Client: The target is Virulence protein E from Bacteroidota, possibly just one domain of it.

Target sequence: MQKPTPPVFSYFKKPVSNVKPSRQVSLIEVYHLIKGNDFASCTSTLRNISEPKDARKYKAQNFDYVTFSGSFSKRNDANLQRHSGLLTIDFDHIEDIPTLKQSLLDDHYFETELLFVSPSGDGLKWVIPIDLTQAKHQDYFKAVANYVSHTYQLEVDQSGKDISRACFLPHDTEIFINPKYI

Starting minibinder: MLEIMKRILKKQPDKLKEFKKKYKEFKEAKKKYRKLKSKKGVDKNSEEYIKAKHENGKKHFFLNLFSYKQLDKVPKDNPDLKKMLKILKNFQ

The two are predicted to dock like this:
């Protein structure tokens, strides 16, 4: 059985105000970037900033990011070139990261493509596949957000409803990727 | 929720039938999960509990996804649209 082709999507160099993509990357490539040391320094620096306003400013200025949802000519919803088939769910301010991470990996309905700890260290980025023949991206986001609310008793970051949502790339040696890709 | 969706889908009987099926399936899954959740001393790590929790969530997801798709074509000023969107967001 052939390994599935990894989804591809746009990569952007810092800062987040830069909306012109640098290149396309694959899910496997992002996995290796996060697992490796490319973002170790900026992630460590961010996690040592105690003032939330300063942390948000540092993150916006110093982290590269991707649009897991797809490839763009410019980062806004109107310039989507191809949807990757991926949806990202952001969990913020989680008290027990390891427990939630295991629960998401064990989810009987949604197969995890990628799962990693947020740049701030207190959240999770959960990347799952969606079937655009069933519904559009925004409807999927709403339905998944409601599923998470009722299943895990957690409220997800609503900015994920935007197809062009930026996802910053941190350092996480414990990042999960679906084994079908490796 | 059912009465509002009946009005929205009154000219689409195949979609209303599908909604009613999903709604019934969700109510049954929710009832089973709530019964287990309310038990004193329930083992939330048991296979039975985890399965019921996931079936409740799965049925909730399919009902909401189907519902949001049907609402995409409803005029923005329709008061039933606003009511149904609020219901779906808070739906338990």
């Amino acid at each position: 059985m052939q390994k599935p082709t990894p989804p591809v999507f746009s990569y952007f160099k810092k800062p987040v105000s830069n909306v012109k993509p640098s290149r396309q990357v694959s899910l496997i490539e992002v996995y290796h970037l996060i697992k490796g040391n490319d973002f170790a320094s900026c992630t460590s620096t961010l996690r040592n900033i105690s003032e939330p306003k300063d942390a948000r400013k540092y993150k916006a200025q110093n982290f590269d990011y991707v649009t897991f949802s797809g490839s763009f000519s410019k980062r806004n919803d109107a310039n989507l070139q191809r949807h990757s088939g991926l949806l990202t769910i952001d969990f913020d301010h989680i008290e027990d990261i390891p427990t939630l991470k295991q629960s998401l990996l064990d989810d009987h309905y949604f197969e995890t493509e990628l799962l990693f700890v947020s740049p701030s260290g207190d959240g999770l980025k959960w990347v799952i596949p969606i079937d655009l023949t069933q519904a559009k991206h925004q409807d999927y986001f709403k339905a998944v957000a409601n599923y998470v609310s009722h299943t895990y008793q957690l409220e997800v970051d609503q900015s994920g409803k935007d197809i062009s949502r930026a996802c910053f790339l941190p350092h996480d040696t414990e990042i999960f990727i679906n084994p079908k890709y490796i | 929720m059912l009465e509002i969706m009946k009005r929205i889908l009154k000219k689409q009987p195949d979609k209303l039938k599908e909604f009613k099926k999903k709604y019934k399936e969700f109510k049954e899954a929710k009832k089973k999960y709530r019964k287990l959740k309310s038990k004193k001393g329930v083992d939330k790590n048991s296979e039975e509990y985890i399965k019921a929790k996931h079936e409740n969530g799965k049925k909730h997801f399919f009902l909401n996804l189907f519902s949001y798709k049907q609402l995409d074509k409803v005029p923005k000023d329709n008061p039933d649209l606003k009511k149904m969107l609020k219901i779906l967001k808070n739906f338990q």

Consultant: All structures and binding effects discussed here are computed predictions rather than measurements.

Client: What does H54F do in the binder?

Consultant: Predicted affinity is far higher, making this the best design so far. On binder helix 3, His54 touches and hydrogen-bonds to target His108. Phe54 gives up that bond but lies against target Asp107, His108, Thr151 and Tyr152, suggesting that a nonpolar ring fills this site better. Binder Phe26 and Asn56 also gain contact with target His150, while binder Gln92 loses it.

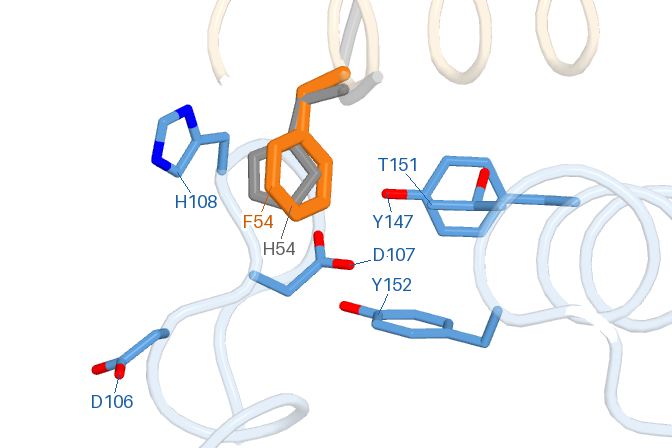
H54F is shown with the old side chain in gray, the new in orange, and target residues including Asp107, His108, Thr151 and Tyr152 in blue. In every panel, a dashed line is a polar contact in that particular model; some don't hold up in repeat predictions, and the text doesn't count them.

Client: What about F54L+K58R?

Consultant: That variant ranks far worse. Leu54 reaches only target His108, and several binder contacts with target His150 and Thr151 disappear. Arg58, also on helix 3, meets target Tyr109 as lysine does. Losing the ring is the likelier cause, though the substitutions are not separated.

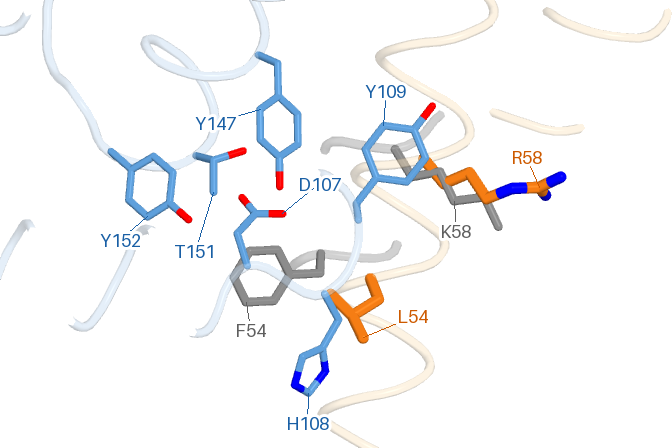
F54L+K58R is shown with target His108, Tyr109, Thr151 and Tyr152.

Client: And K58A+F61L?

Consultant: The calculation strongly disfavors it and yields no reliable binding geometry. In the best design so far, Lys58 rests on target Tyr109, and Phe61 nestles among target Tyr109, Phe110, Tyr140, Ala143, Val144 and Tyr147. Shrinking both side chains probably leaves this hydrophobic patch poorly covered.

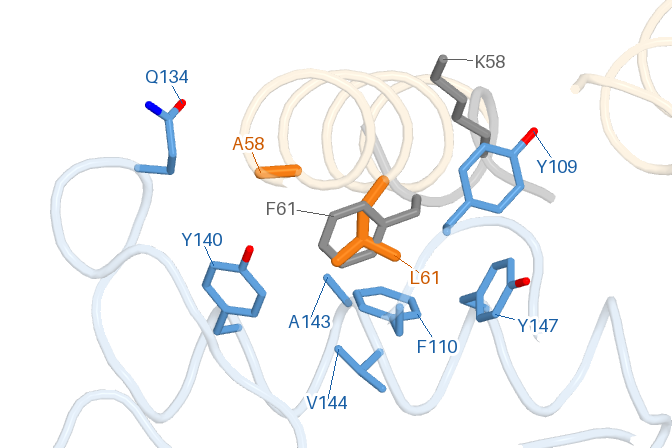
K58A+F61L is shown with target Tyr109, Phe110, Tyr140, Val144 and Tyr147.

Client: How does G57R+K69R fare?

Consultant: Predicted affinity is much lower. On helix 3, Arg57 presses against target Tyr147 and Thr151, which glycine only grazes, while Arg69 keeps lysine's hydrogen bond to the target Gln134 backbone. Binder Phe54 trades target Asp107 for Tyr109, and binder Phe26 and Lys53 lose contacts. Crowding at position 57 is plausible, but either arginine could be responsible.

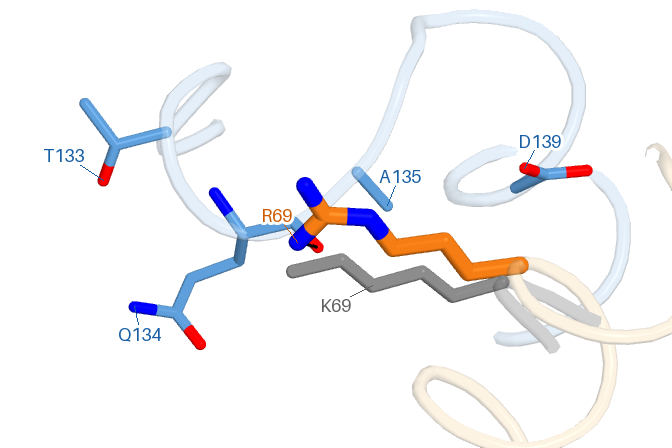
K69R is shown beside target Thr133, Gln134, Ala135 and Asp139.

Client: What happens with K53L+N56S?

Consultant: It ranks better, and both helix 3 substitutions are carried forward. Leu53 takes over lysine's contact with target Thr151. Ser56 hydrogen-bonds to target His150 as asparagine does, without the accompanying packing. Leucine may suit the threonine's methyl group, but the contacts do not clearly explain the gain.

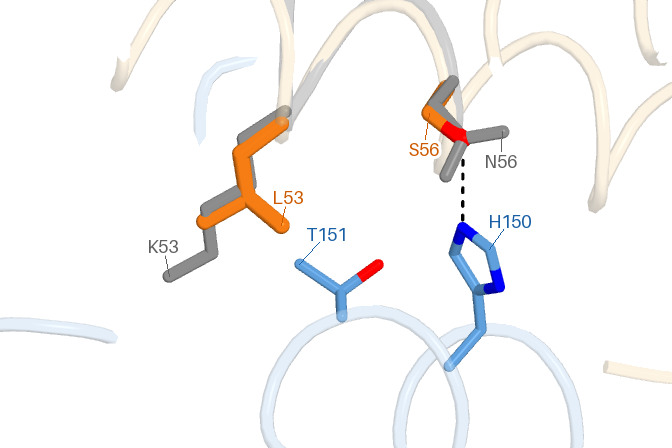
K53L+N56S is shown with target His150 and Thr151.

Client: What does L65Y do?

Consultant: It is predicted to diminish binding sharply. Leu65, on helix 3, fits among target Ala135, Asp139, Tyr140 and Ala143, whereas the tyrosine variant cannot be placed with confidence. The space probably cannot take a longer, rigid side chain with a polar tip.

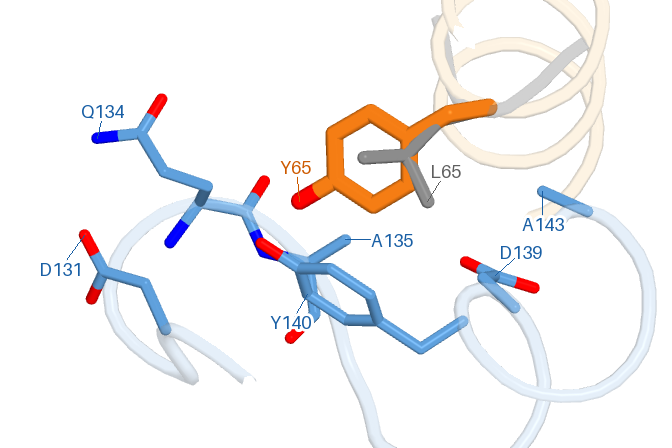
L65Y is overlaid on the earlier design's pose, near target Ala135, Asp139, Tyr140 and Ala143.

Client: And L53K+F54H, restoring two starting residues?

Consultant: This ranks far below the best design so far. Lys53 makes no consistent contact where leucine meets target Thr151, and His54 retains only target His108. Binder Ser56 also loses its hydrogen bond to target His150. That agrees with the earlier preference for Phe54, though position 53 may contribute.

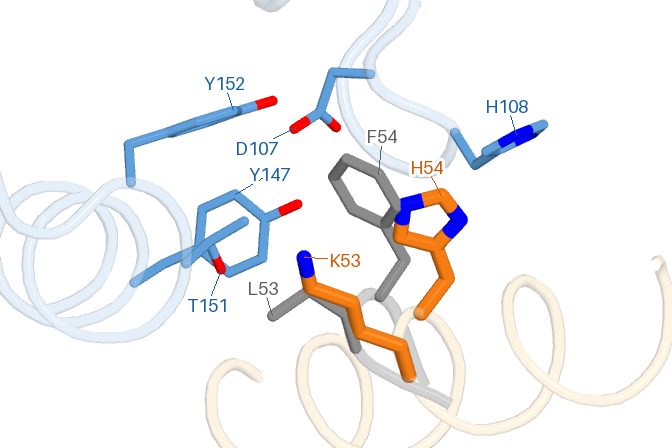
L53K+F54H is shown with target Asp107, His108, Thr151 and Tyr152.

Client: How about F54W+F62N?

Consultant: Predicted affinity is far lower. Trp54 keeps phenylalanine's partners and adds target Tyr147, but binder Leu53 comes away from target Thr151. Further along helix 3, Asn62 loses phenylalanine's contact with target Tyr109. The bulkier ring may displace its neighbors, the lost aromatic contact may be costly, or both.

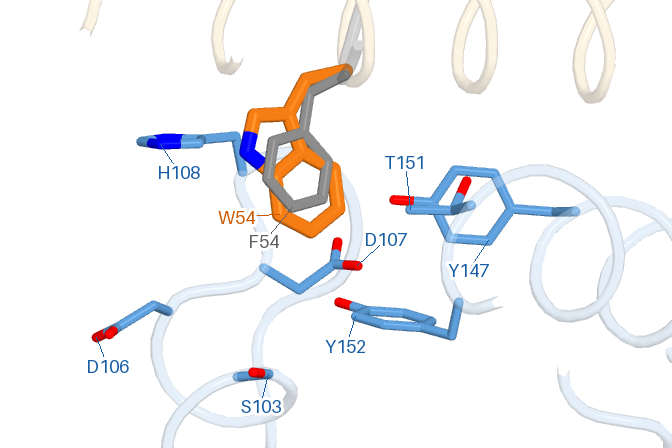
F54W is shown among target Asp107, His108, Tyr147, Thr151 and Tyr152.

Client: What comes of F54Y+N64Y?

Consultant: It is heavily disfavored by the calculation. Tyr54 preserves the ring's contacts and adds a hydrogen bond to target Tyr152. On the same helix, Tyr64 meets target Asn146 where asparagine meets Ala143, and binder Phe26 leaves target His150. Burying a hydroxyl at 54 or adding bulk at 64 may cost more than the new bond returns.

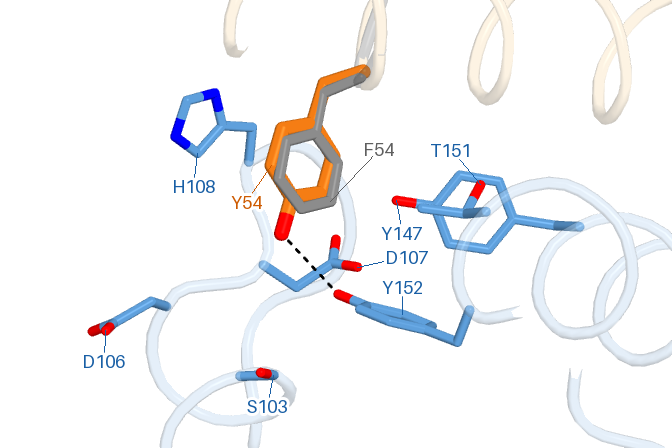
F54Y is shown among target Asp107, His108, Thr151 and Tyr152.

Client: And I50H+L65D?

Consultant: The variant ranks far worse, and the binder sits differently on the target. Asp65 only brushes target Ala143, losing leucine's snug fit. On helix 3, Ile50 hardly reaches target His108, whereas His50 hydrogen-bonds to target Glu111 and touches Lys180. A carboxylate probably suits the largely nonpolar site at 65 poorly, especially beside target Asp139.

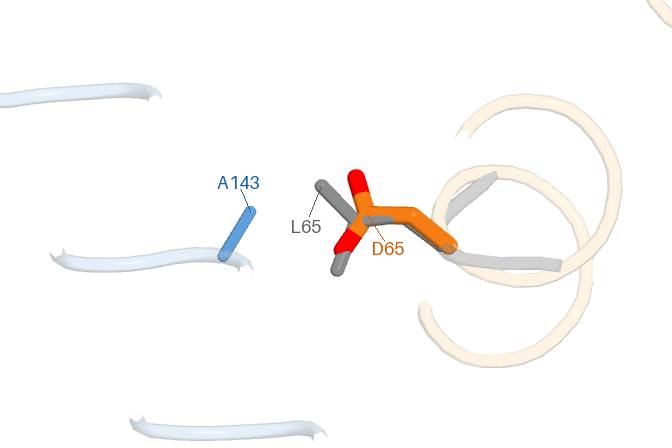
L65D is shown near target Ala143, with the old binder laid onto the new pose.

Client: What is the result of F54H+D72Q?

Consultant: A large drop in binding is predicted. His54 hydrogen-bonds to target Tyr147 but loses Asp107 and Tyr152. On helix 3, Gln72 replaces a like-charge encounter with target Asp139 by a hydrogen bond, yet sacrifices the salt bridge to target Lys136. Histidine could account for the drop, so glutamine's effect remains unclear.

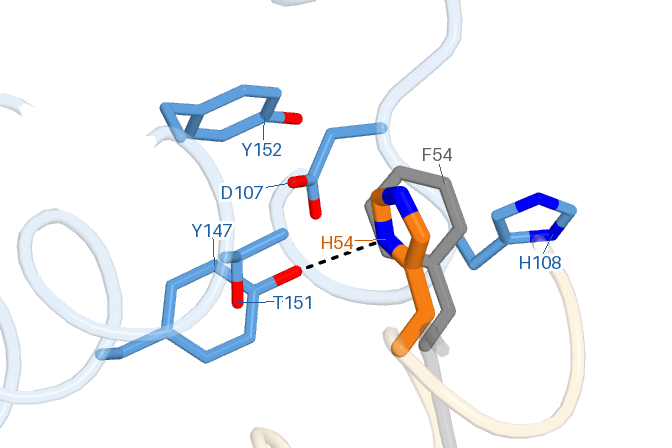
F54H is shown with target Asp107, His108, Tyr147, Thr151 and Tyr152.

Client: How does F54Y+F62E compare?

Consultant: It ranks worse than the best design so far. Tyr54 again adds a hydrogen bond to target Tyr152, while Glu62 gives up the contact with target Tyr109. Binder Phe26, His60 and Asn64 lose contacts too. The added hydrogen bonding apparently does not offset the lost packing.

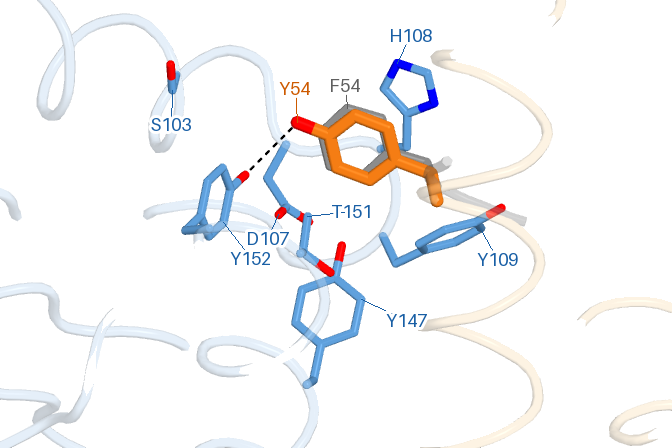
F54Y is shown with target His108, Tyr109, Thr151 and Tyr152.

Client: What about K69R alone?

Consultant: Predicted affinity is much lower. Arg69 keeps lysine's packing and backbone hydrogen bond at target Gln134 and adds a bond to the target Thr133 backbone, so the contacts do not explain the loss. It does suggest that the G57R+K69R result need not come from position 57.

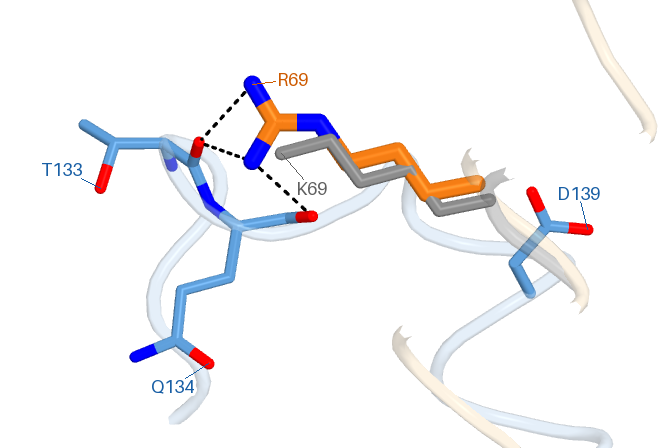
K69R is shown beside target Thr133, Gln134 and Asp139.

Client: And F54R?

Consultant: The calculation strongly disfavors it, and no dependable pose emerges. A flexible, charged side chain presumably cannot replace the phenyl ring against target His108, Thr151 and Tyr152, even with the acidic Asp107 nearby.

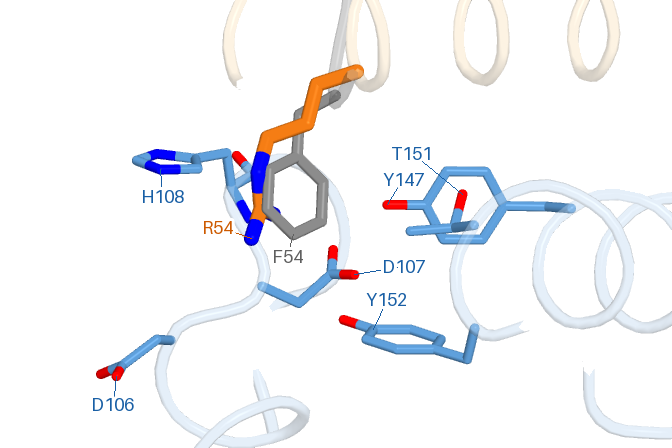
F54R is shown with target Asp107, His108, Thr151 and Tyr152.

Client: What does H60L+K89P do?

Consultant: It is predicted to boost binding, and both substitutions are kept. On helix 3, His60 touches target Asn146 and His150, while Leu60 touches only His150. Target Asn146 gains a hydrogen bond from binder Asn64 and loses one to the binder Leu88 backbone. Pro89, on helix 4, only skims that asparagine, as lysine does. This local rearrangement may help, but neither substitution can be credited alone.

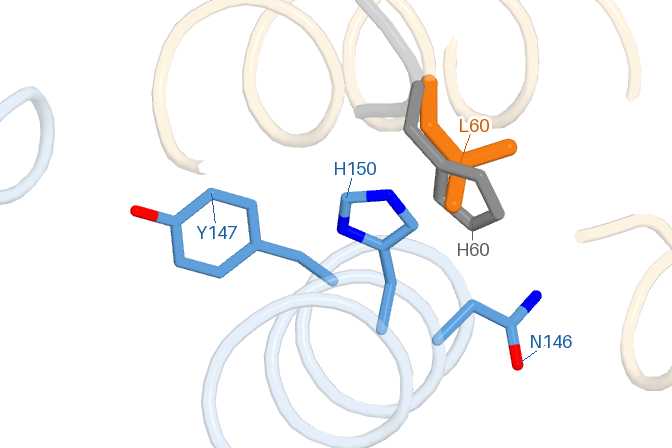
H60L is shown beside target Asn146, Tyr147 and His150.

Client: Which design comes out best overall?

Consultant: The one carrying H54F+K53L+N56S+H60L+K89P. It ranks far better than the start, and its interface is predicted with confidence.

Final sequence: MLEIMKRILKKQPDKLKEFKKKYKEFKEAKKKYRKLKSKKGVDKNSEEYIKALFESGKKLFFLNLFSYKQLDKVPKDNPDLKKMLKILPNFQ

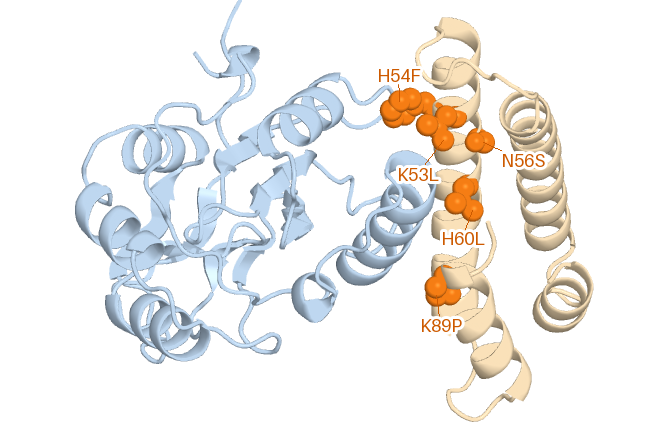
The final complex is shown with the target in pale blue, the binder in pale orange, and side chains that differ from the start as orange spheres.

Client: So what does this target want from a binder?

Consultant: The predictions favor a helix with a closely fitted hydrophobic face, here helix 3. The clearest preference is for Phe54 against target Asp107, His108, Thr151 and Tyr152. Histidine and arginine rank far worse there, and leucine, tryptophan and tyrosine appear only in disfavored pairs. Leu65 suits the site around target Tyr140 and Ala143. Phe61 covers the target's aromatic patch, with Lys58 and Phe62 on target Tyr109, though support for these three comes from paired substitutions.

Around that core, the favored design places Leu53 on target Thr151, and Ser56 and Leu60 on target His150. Binder Asn64 and Tyr68 hydrogen-bond to target Asn146, Lys69 bonds to the target Gln134 backbone, and Asp72 pairs with target Lys136.

The predictions argue against putting charge in the hydrophobic face, removing its phenyl rings, tyrosine at 65 and arginine at 69. An extra hydrogen bond or contact is not enough reason to expect higher affinity.